An antibody Fv against a VRR-NUC domain-containing protein

The target, from Sphingomonadaceae and possibly one domain of a longer protein: MTPLFHIDPPSVADAGDELSIQVGIRKALKARAPTVAFVAVPNGAQRTAWASIKAKQEGLASGFPDAIVLWSGGYAFPEIKNRTGTLSEQQHVWLNYLTKGDHPCGVFRSVATCLRWLAGLGAPIDLEGLA

The starting Fv: VH: EVKLHQSGAELVNPGASVKISCKAPGYGSSATYIEWVKQRPGHGLEWIGEILPALGTTNYNEKFKDKATFTADTSSNTAYMQLSSLTSDDSAVYYCAKAAFLYWGQGTTVTVSS VL: DIELTQSPSSMYASLGERVTITCKASQDISNYLNWFQQKPGKSPKTLIYHTTELNDGVPSRFSGSGSGQDYSLIISSLEFEDMGIYYCLQNYSSVYTFGGGTKLELK

Predicted complex (target, then binder):
């Protein structure tokens, strides 16, 4: 699928599962970008039927990107996948919605591509030594 | 509404080079691919290639790999295509587009004089 | 490269007529097909992306359908402003290709 947004090819993917890649991004930002905030979005938490109804009533939307990244004068919405990970229909709908609204988003399979992409958007990230 | 703005028409000599700019205003423009397309008079559309400005990633149609070079300046939200060693076959209208061709520039006419 | 064959290459149609333009790919392109309209002297305008998705601001008389190798653009009731050239594009492979175009003229 050629989406409206960027998707990393499997060839650039880091080893490990999606969570390990997300943790890697957070750690790399902490080391390289002290003024950049990484805010994880809790989209995949297990819920009882009651908790699921309440989350929907409070406006939690299934498939929203995994993180919100914020810095002075900028923001972005990266979705994180491992090498074999695919987008759900809801994730695809959200990423198209964000892209049409001119809100930076994309799908990343590695620490390096995510950080380089954020830096290209103006995030103050030290890229020295980054793969 | 996102609007792409391209540089003006060019009249150039054979063998010269030309550099076409494509300004894609909006905060998120560097986050998506900028596509480049050629249209000869009375002919259809040809995809030249693309650049993802935030990463600097380029993909070229093999037909144009020795003709076109893509660059971008993310601070100004401007993508560039340089066409080299121009011949009469390069006389065309050139378009930029973004976000899987959802938004198009107005076109830049390049005329290679004889 | 994936070849896209549009049919017809040109046609005449009357106001209010249902118009169908086809695009046949040389291989399965998994619905990675866009439709564009180009009026004389203007840049292309995207009508439909991903086979069926209507772009913002495009009238609802336009629709797309298809799968595999066979795709169609449909205008349910032709309007005067629909005159122009229609192109399909596949963005499935690493090299994007356009169809040869279909010129639509009013009778």
């Amino acid at each position: 699928m050629t989406p409206l947004f960027h998707i990393d090819p499997p060839s650039v993917a880091d080893a490990g599962d999606e969570l390990s890649i997300q943790v890697g991004i957070r750690k790399a930002l902490k080391a390289r970008a002290p003024t950049v905030a990484f805010v994880a979005v809790p989209n995949g938490a297990q819920r009882t039927a009651w908790a699921s109804i309440k989350a929907k009533q409070e406006g939690l939307a299934s498939g929203f990107p995994d993180a919100i990244v914020l810095w002075s004068g900028g923001y972005a919405f990266p979705e994180i996948k491992n090498r074999t990970g695919t987008l759900s229909e809801q994730q695809h709908v959200w990423l198209n919605y964000l892209t049409k609204g001119d809100h930076p988003c994309g799908v990343f399979r590695s620490v390096a591509t995510c950080l380089r992409w954020l830096a290209g958007l103006g995030a103050p990230i030290d890229l020295e030594g980054l793969a | 509404e996102v609007k792409l703005h391209q540089s003006g028409a060019e009249l150039v000599n054979p063998g010269a080079s030309v550099k076409i700019s494509c300004k894609a205003p909006g905060y998120g423009s560097s986050a998506t691919y900028i596509e480049w397309v050629k249209q000869r008079p009375g002919h259809g559309l040809e995809w030249i290639g693309e650049i993802l400005p935030a990463l600097g990633t380029t993909n070229y149609n093999e037909k144009f790999k020795d003709k076109a070079t893509f660059t971008a300046d993310t601070s100004s939200n401007t993508a560039y295509m340089q066409l080299s060693s121009l011949t009469s076959d390069d006389s065309a209208v050139y378009y930029c587009a973004k976000a899987a061709f959802l938004y198009w520039g107005q076109g830049t006419t390049v005329t290679v004089s004889s | 490269d994936i070849e896209l064959t549009q049919s017809p290459s040109s046609m005449y149609a009357s106001l209010g007529e249902r118009v169908t333009i086809t695009c046949k790919a040389s291989q399965d392109i998994s619905n990675y097909l866009n439709w564009f309209q180009q009026k004389p002297g203007k840049s292309p305008k995207t009508l439909i992306y991903h086979t069926t998705e209507l772009n913002d601001g495009v009238p609802s008389r336009f629709s797309g359908s298809g799968s595999g190798q066979d795709y169609s653009l449909i205008i349910s009731s032709l309007e005067f402003e629909d005159m122009g050239i229609y192109y399909c594009l596949q963005n499935y492979s690493s090299v994007y290709t356009f169809g040869g175009g279909t010129k639509l003229e009013l009778k």

Numbering is sequential along each chain. The site joined the target's N-terminal stretch, Met1 to His6, with strand residue Tyr75, the region from Lys100 to Pro104, and a helix bearing Trp117, Gly120 and Leu121. All structures and effects on binding here were computed, not measured.

The first mutant changed heavy-chain serine 30 to alanine and light-chain histidine 50 to asparagine, making the predicted interaction stronger than at the start. Position 30 still grazed target Leu121, position 50 still lay against target Met1, and light-chain Tyr32 stopped packing against target Thr2. These contacts do not explain the gain. Both swaps were kept.

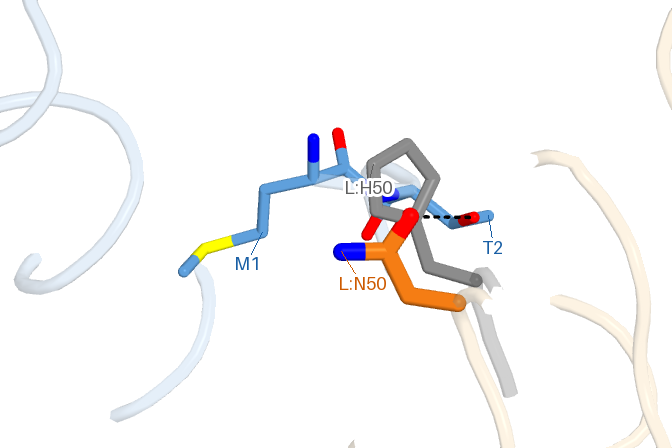
Light-chain histidine 50 to asparagine beside target Met1 and Thr2, with the old side chain gray, the new orange and the target blue. The close-ups each come from a single predicted structure, whose polar contacts are dashed; the text counts only contacts that most of the models share.

Heavy-chain alanine 54 to glycine and leucine 55 to isoleucine were predicted to give a much poorer binder than the best design so far. The originals, in CDR-H2, had covered target His6, Arg116, Trp117 and Gly120, and the mutant could not be placed reliably. Losing a methyl group or moving a branch may have spoiled that fit.

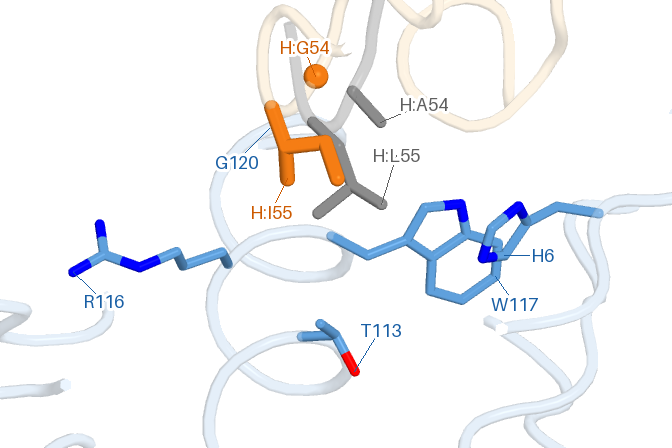
Heavy-chain alanine 54 to glycine and leucine 55 to isoleucine, overlaid on the earlier pose near target His6, Arg116 and Trp117.

With heavy-chain tyrosine 27 to methionine and alanine 30 to tryptophan, the Fv badly underperformed in the prediction. No convincing complex emerged. Tyr27 had rested on target Gly74, Tyr75 and Pro104 and hydrogen-bonded to the Tyr75 backbone, which methionine's side chain could hardly replicate. Tryptophan may also have crowded target Leu121.

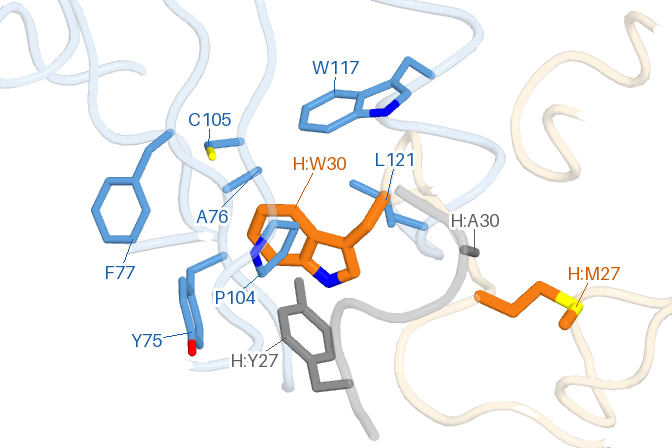
Heavy-chain tyrosine 27 to methionine and alanine 30 to tryptophan, overlaid on the earlier pose near target Tyr75, Pro104 and Leu121.

Heavy-chain glycine 26 to leucine came out as probably tighter in the model. Glycine had only brushed target Asp102, whereas leucine packed against it. Heavy-chain Tyr103 gained a hydrogen bond to the target's Lys100 backbone, while heavy-chain Tyr27 lost its backbone bond to Asp102. The added contacts presumably outweighed that loss, and Leu26 was carried forward.

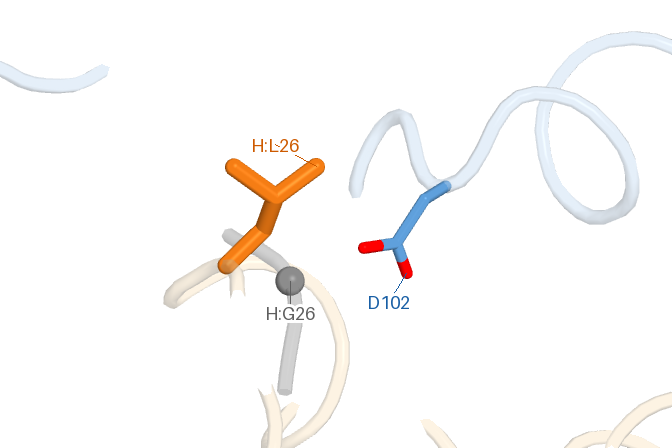
Heavy-chain glycine 26 to leucine beside target Asp102.

The computed effect of heavy-chain alanine 54 to proline and lysine 98 to histidine was strongly detrimental. The binding arrangement became uncertain. Lys98, in CDR-H3, had formed a salt bridge with target Asp102 that a shorter, mostly neutral histidine would struggle to keep, and proline may have distorted the loop against target Trp117.

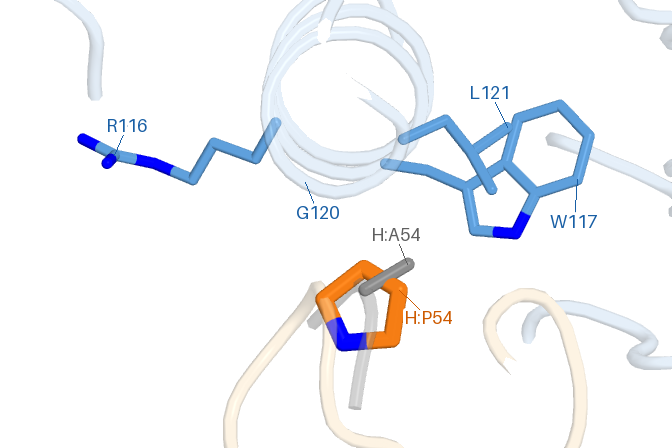
Heavy-chain alanine 54 to proline near target Trp117 and Gly120.

For heavy-chain glycine 28 to tryptophan and alanine 99 to leucine, the prediction was a large loss of affinity. The small originals had only skimmed the target, Gly28 at Asp102 and Pro104, Ala99 at Leu4 and Thr99. The mutant found no dependable pose, perhaps for lack of room.

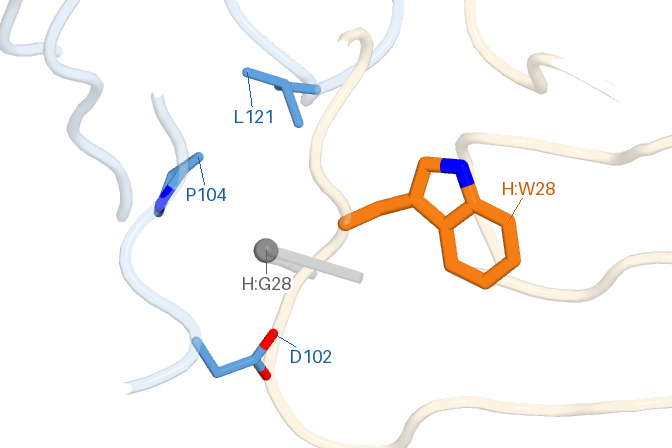
Heavy-chain glycine 28 to tryptophan, overlaid on the earlier pose near target Asp102 and Pro104.

Heavy-chain alanine 31 to leucine and light-chain tyrosine 32 to glutamine made the modelled interaction much weaker. Ala31 had nestled against target Pro104 and Trp117, where leucine may have been too large, while Tyr32 had lightly touched target Met1 and Thr2. The mutant's placement was too uncertain to reveal new contacts.

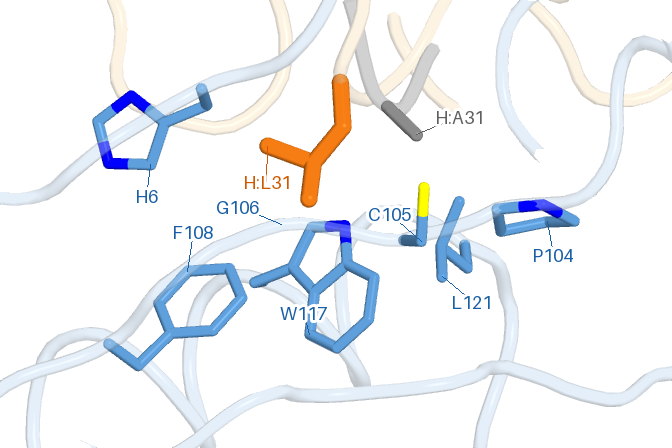
Heavy-chain alanine 31 to leucine near target Pro104 and Trp117.

Heavy-chain alanine 30 to valine was predicted to leave a far poorer binder. Yet valine packed against target Leu121, which alanine had merely grazed. Across the interface, light-chain Tyr32 gained packing on target Met1, but light-chain Asn50 lost the hydrogen bond and packing it had by then made with target Thr2. That distant loss may have mattered, though nothing local explains the drop.

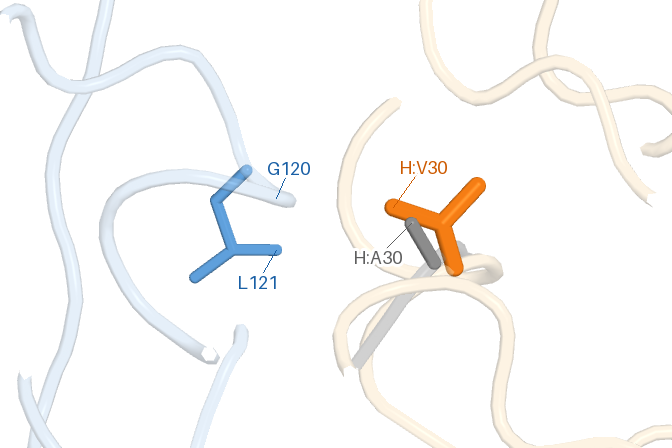
Heavy-chain alanine 30 to valine beside target Gly120 and Leu121.

The mutant bearing heavy-chain alanine 30 to isoleucine and light-chain asparagine 91 to glycine far outperformed the best design so far in the prediction. Isoleucine packed against target Leu121, while position 91 stayed in marginal contact with target Thr2. Heavy-chain Ser29 gained a hydrogen bond to target Asp102, and light-chain Tyr32 gained packing and a hydrogen bond to the backbone at target Met1. Valine had also reached Leu121, so that contact alone seems insufficient; the whole Fv may have seated better. Neither swap can take sole credit, and both were kept.

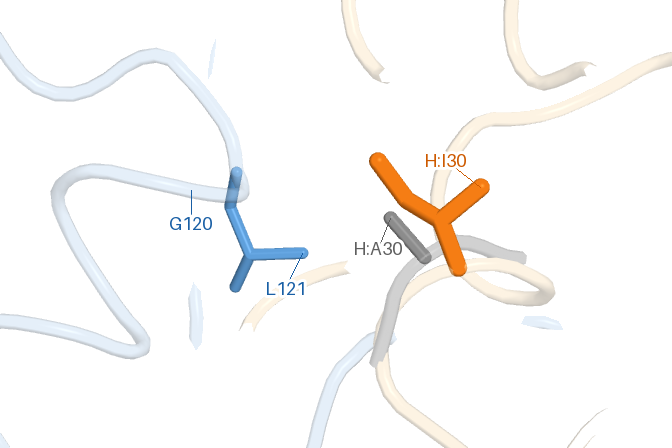
Heavy-chain alanine 30 to isoleucine beside target Gly120 and Leu121.

Heavy-chain serine 29 to lysine and alanine 99 to valine were modelled as probably much looser, with no settled pose. Ser29 had bonded to target Asp102 through both backbone and hydroxyl. Lysine offered a complementary charge but may have been too long, and valine added bulk near target Leu4 and Thr99.

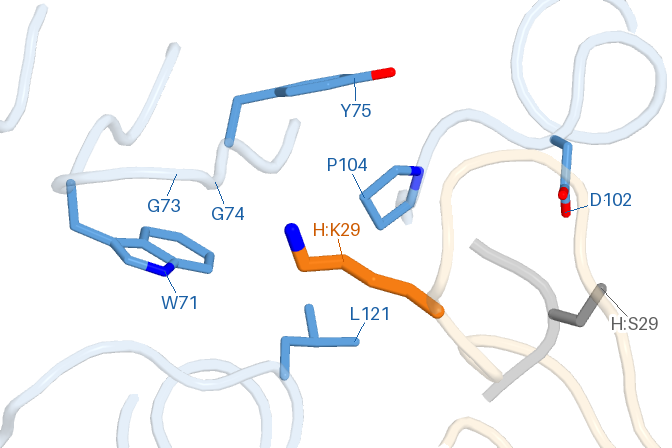
Heavy-chain serine 29 to lysine, overlaid on the earlier pose near target Asp102.

The predicted effect of heavy-chain alanine 99 to leucine with light-chain glycine 91 to asparagine was very unfavorable. Both positions had been at the fringe of contact, and the mutant could not be positioned with confidence. Leucine may have crowded target Leu4 and Thr99, or restoring Asn91 may have undone part of the earlier gain.

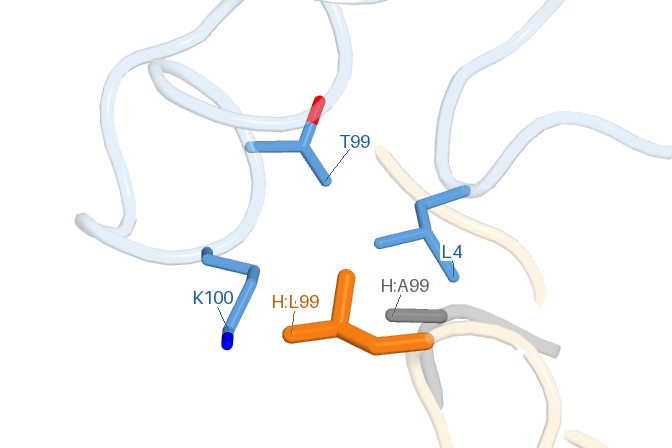
Heavy-chain alanine 99 to leucine near target Leu4, Thr99 and Lys100.

Pairing heavy-chain alanine 99 to leucine with light-chain tyrosine 92 to lysine gave a steep loss of computed affinity. Neither residue at 92 held steady contact with the target. Leu99 packed against target Thr99, but heavy-chain Ala100 came off target Leu4, light-chain Tyr49 stopped packing on target Lys100, and light-chain Tyr32 lost its bond to target Met1. The leucine plausibly wedged the surfaces apart.

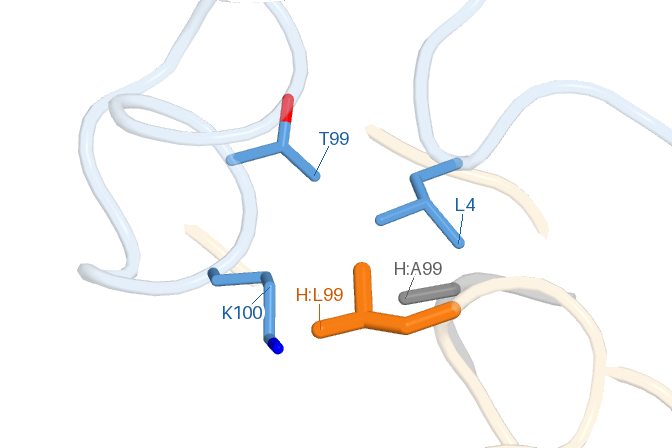
Heavy-chain alanine 99 to leucine beside target Leu4, Thr99 and Lys100.

Heavy-chain serine 29 to arginine and alanine 100 to methionine greatly weakened the predicted interaction. Methionine kept alanine's contact with target Leu4, but arginine abandoned target Asp102 for the backbones of target Gly73 and Leu121. Although heavy-chain Gly28 picked up a backbone bond to Asp102, heavy-chain Leu26 lost its packing there, and heavy-chain Tyr27 lost its bond to target Tyr75 and its packing on target Pro104. CDR-H1 appeared to have shifted.

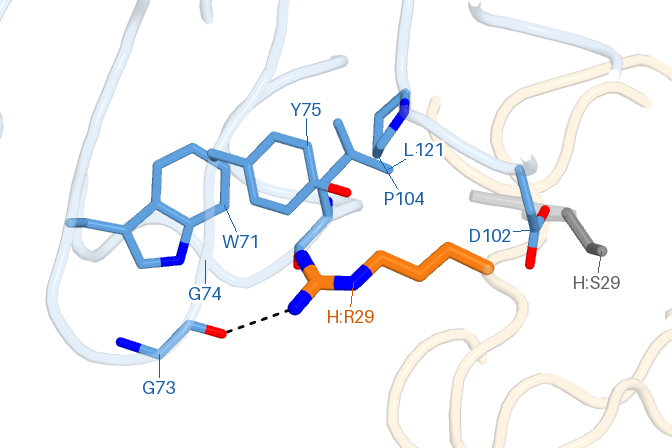
Heavy-chain serine 29 to arginine near target Gly73, Asp102 and Leu121.

Heavy-chain alanine 31 to leucine and alanine 100 to lysine were expected to leave a much poorer binder. Lysine still met target Leu4, and leucine target Pro104, but Ala31's packing and backbone bond to target Trp117 vanished. Heavy-chain Thr32 reached target Thr99, while heavy-chain Leu26 and Tyr27 lost the same contacts as in the previous mutant, suggesting that added bulk displaced the loop.

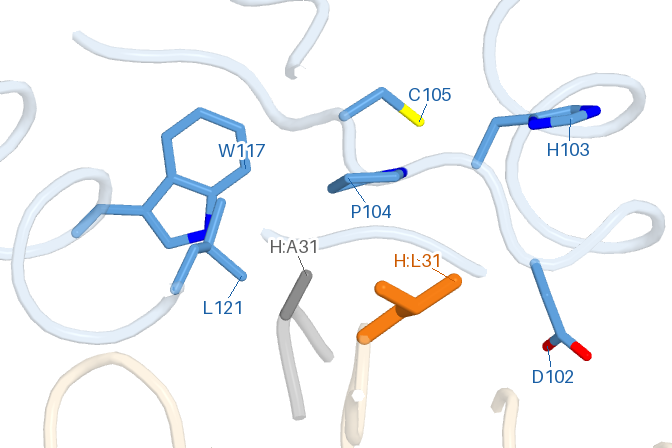
Heavy-chain alanine 31 to leucine near target Pro104 and Trp117.

The Fv with heavy-chain alanine 31 to aspartate and alanine 54 to phenylalanine fell far short in the prediction, yielding no trustworthy complex. Both alanines had sat against target Trp117, a nonpolar spot likely unsuited to a buried charge or another large ring.

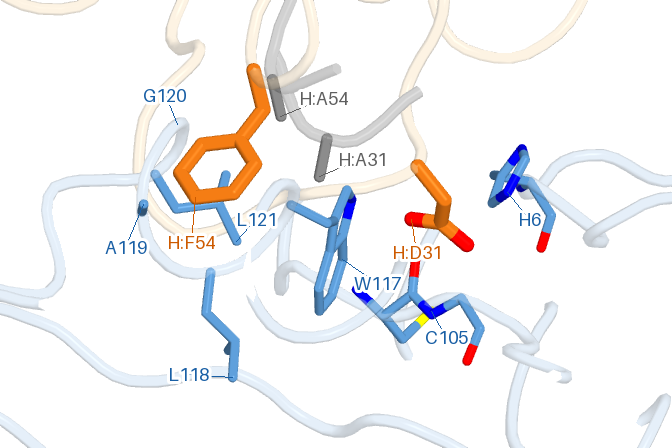
Heavy-chain alanine 31 to aspartate and alanine 54 to phenylalanine, overlaid on the earlier pose near target Trp117, Gly120 and Leu121.

Heavy-chain tyrosine 27 to tryptophan and serine 29 to tyrosine were predicted to bind probably much more loosely. Tryptophan preserved packing on target Tyr75, Pro104 and Leu121 and added Gly74, but lost the bond to the Tyr75 backbone. Tyr29 made no lasting contact, forfeiting both bonds to target Asp102. Packing apparently could not replace those hydrogen bonds.

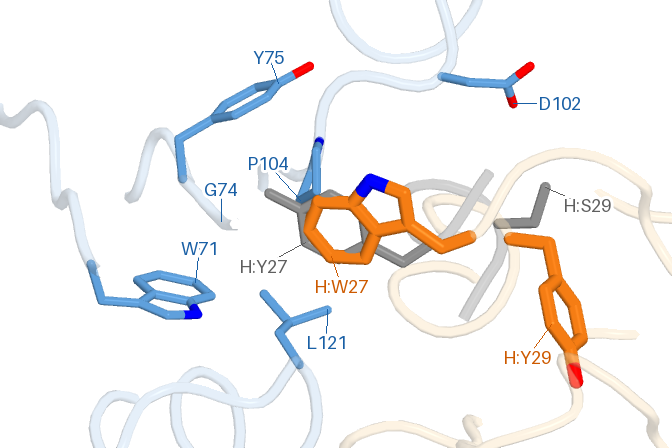
Heavy-chain tyrosine 27 to tryptophan and serine 29 to tyrosine near target Tyr75, Asp102 and Pro104.

The best design overall carried heavy-chain Leu26 and Ile30 with light-chain Asn50 and Gly91. It was predicted to bind far better than the start, through a confidently modelled interface.

Its sequence: VH: EVKLHQSGAELVNPGASVKISCKAPLYGSIATYIEWVKQRPGHGLEWIGEILPALGTTNYNEKFKDKATFTADTSSNTAYMQLSSLTSDDSAVYYCAKAAFLYWGQGTTVTVSS VL: DIELTQSPSSMYASLGERVTITCKASQDISNYLNWFQQKPGKSPKTLIYNTTELNDGVPSRFSGSGSGQDYSLIISSLEFEDMGIYYCLQGYSSVYTFGGGTKLELK

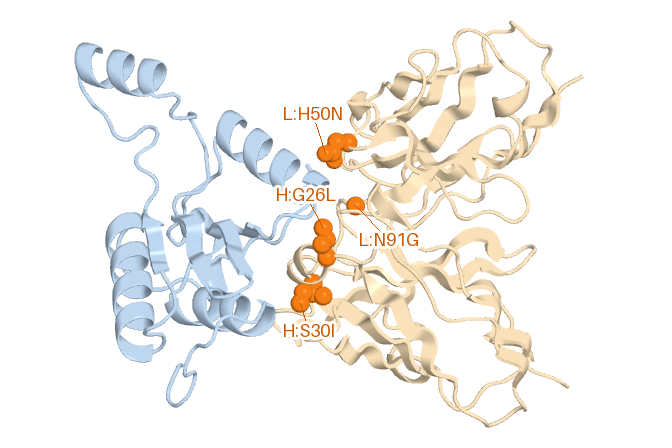
The final complex, with the target pale blue, the Fv pale orange and side chains that differ from the start as orange spheres.

The predictions favored surrounding target Asp102 with heavy-chain partners: leucine at 26 for packing, serine at 29 for hydrogen bonds and lysine at 98 for a salt bridge. Heavy-chain 27 suited tyrosine, which both packed and bonded to the target's Tyr75 backbone. The target's Trp117 helix favored heavy-chain alanines at 31 and 54, leucine at 55 and, alongside light-chain Gly91, isoleucine at 30. The target's N-terminus was held by light-chain Tyr32 and Asn50, with heavy-chain Ala100 and Leu102 on its Leu4.

The predictions argued against valine alone at heavy-chain 30, against enlarging heavy-chain 28, 29, 31, 99 or 100, and against replacing heavy-chain Tyr27 or Ala54. All but the first of these warnings rest on paired swaps, so individual blame remains uncertain.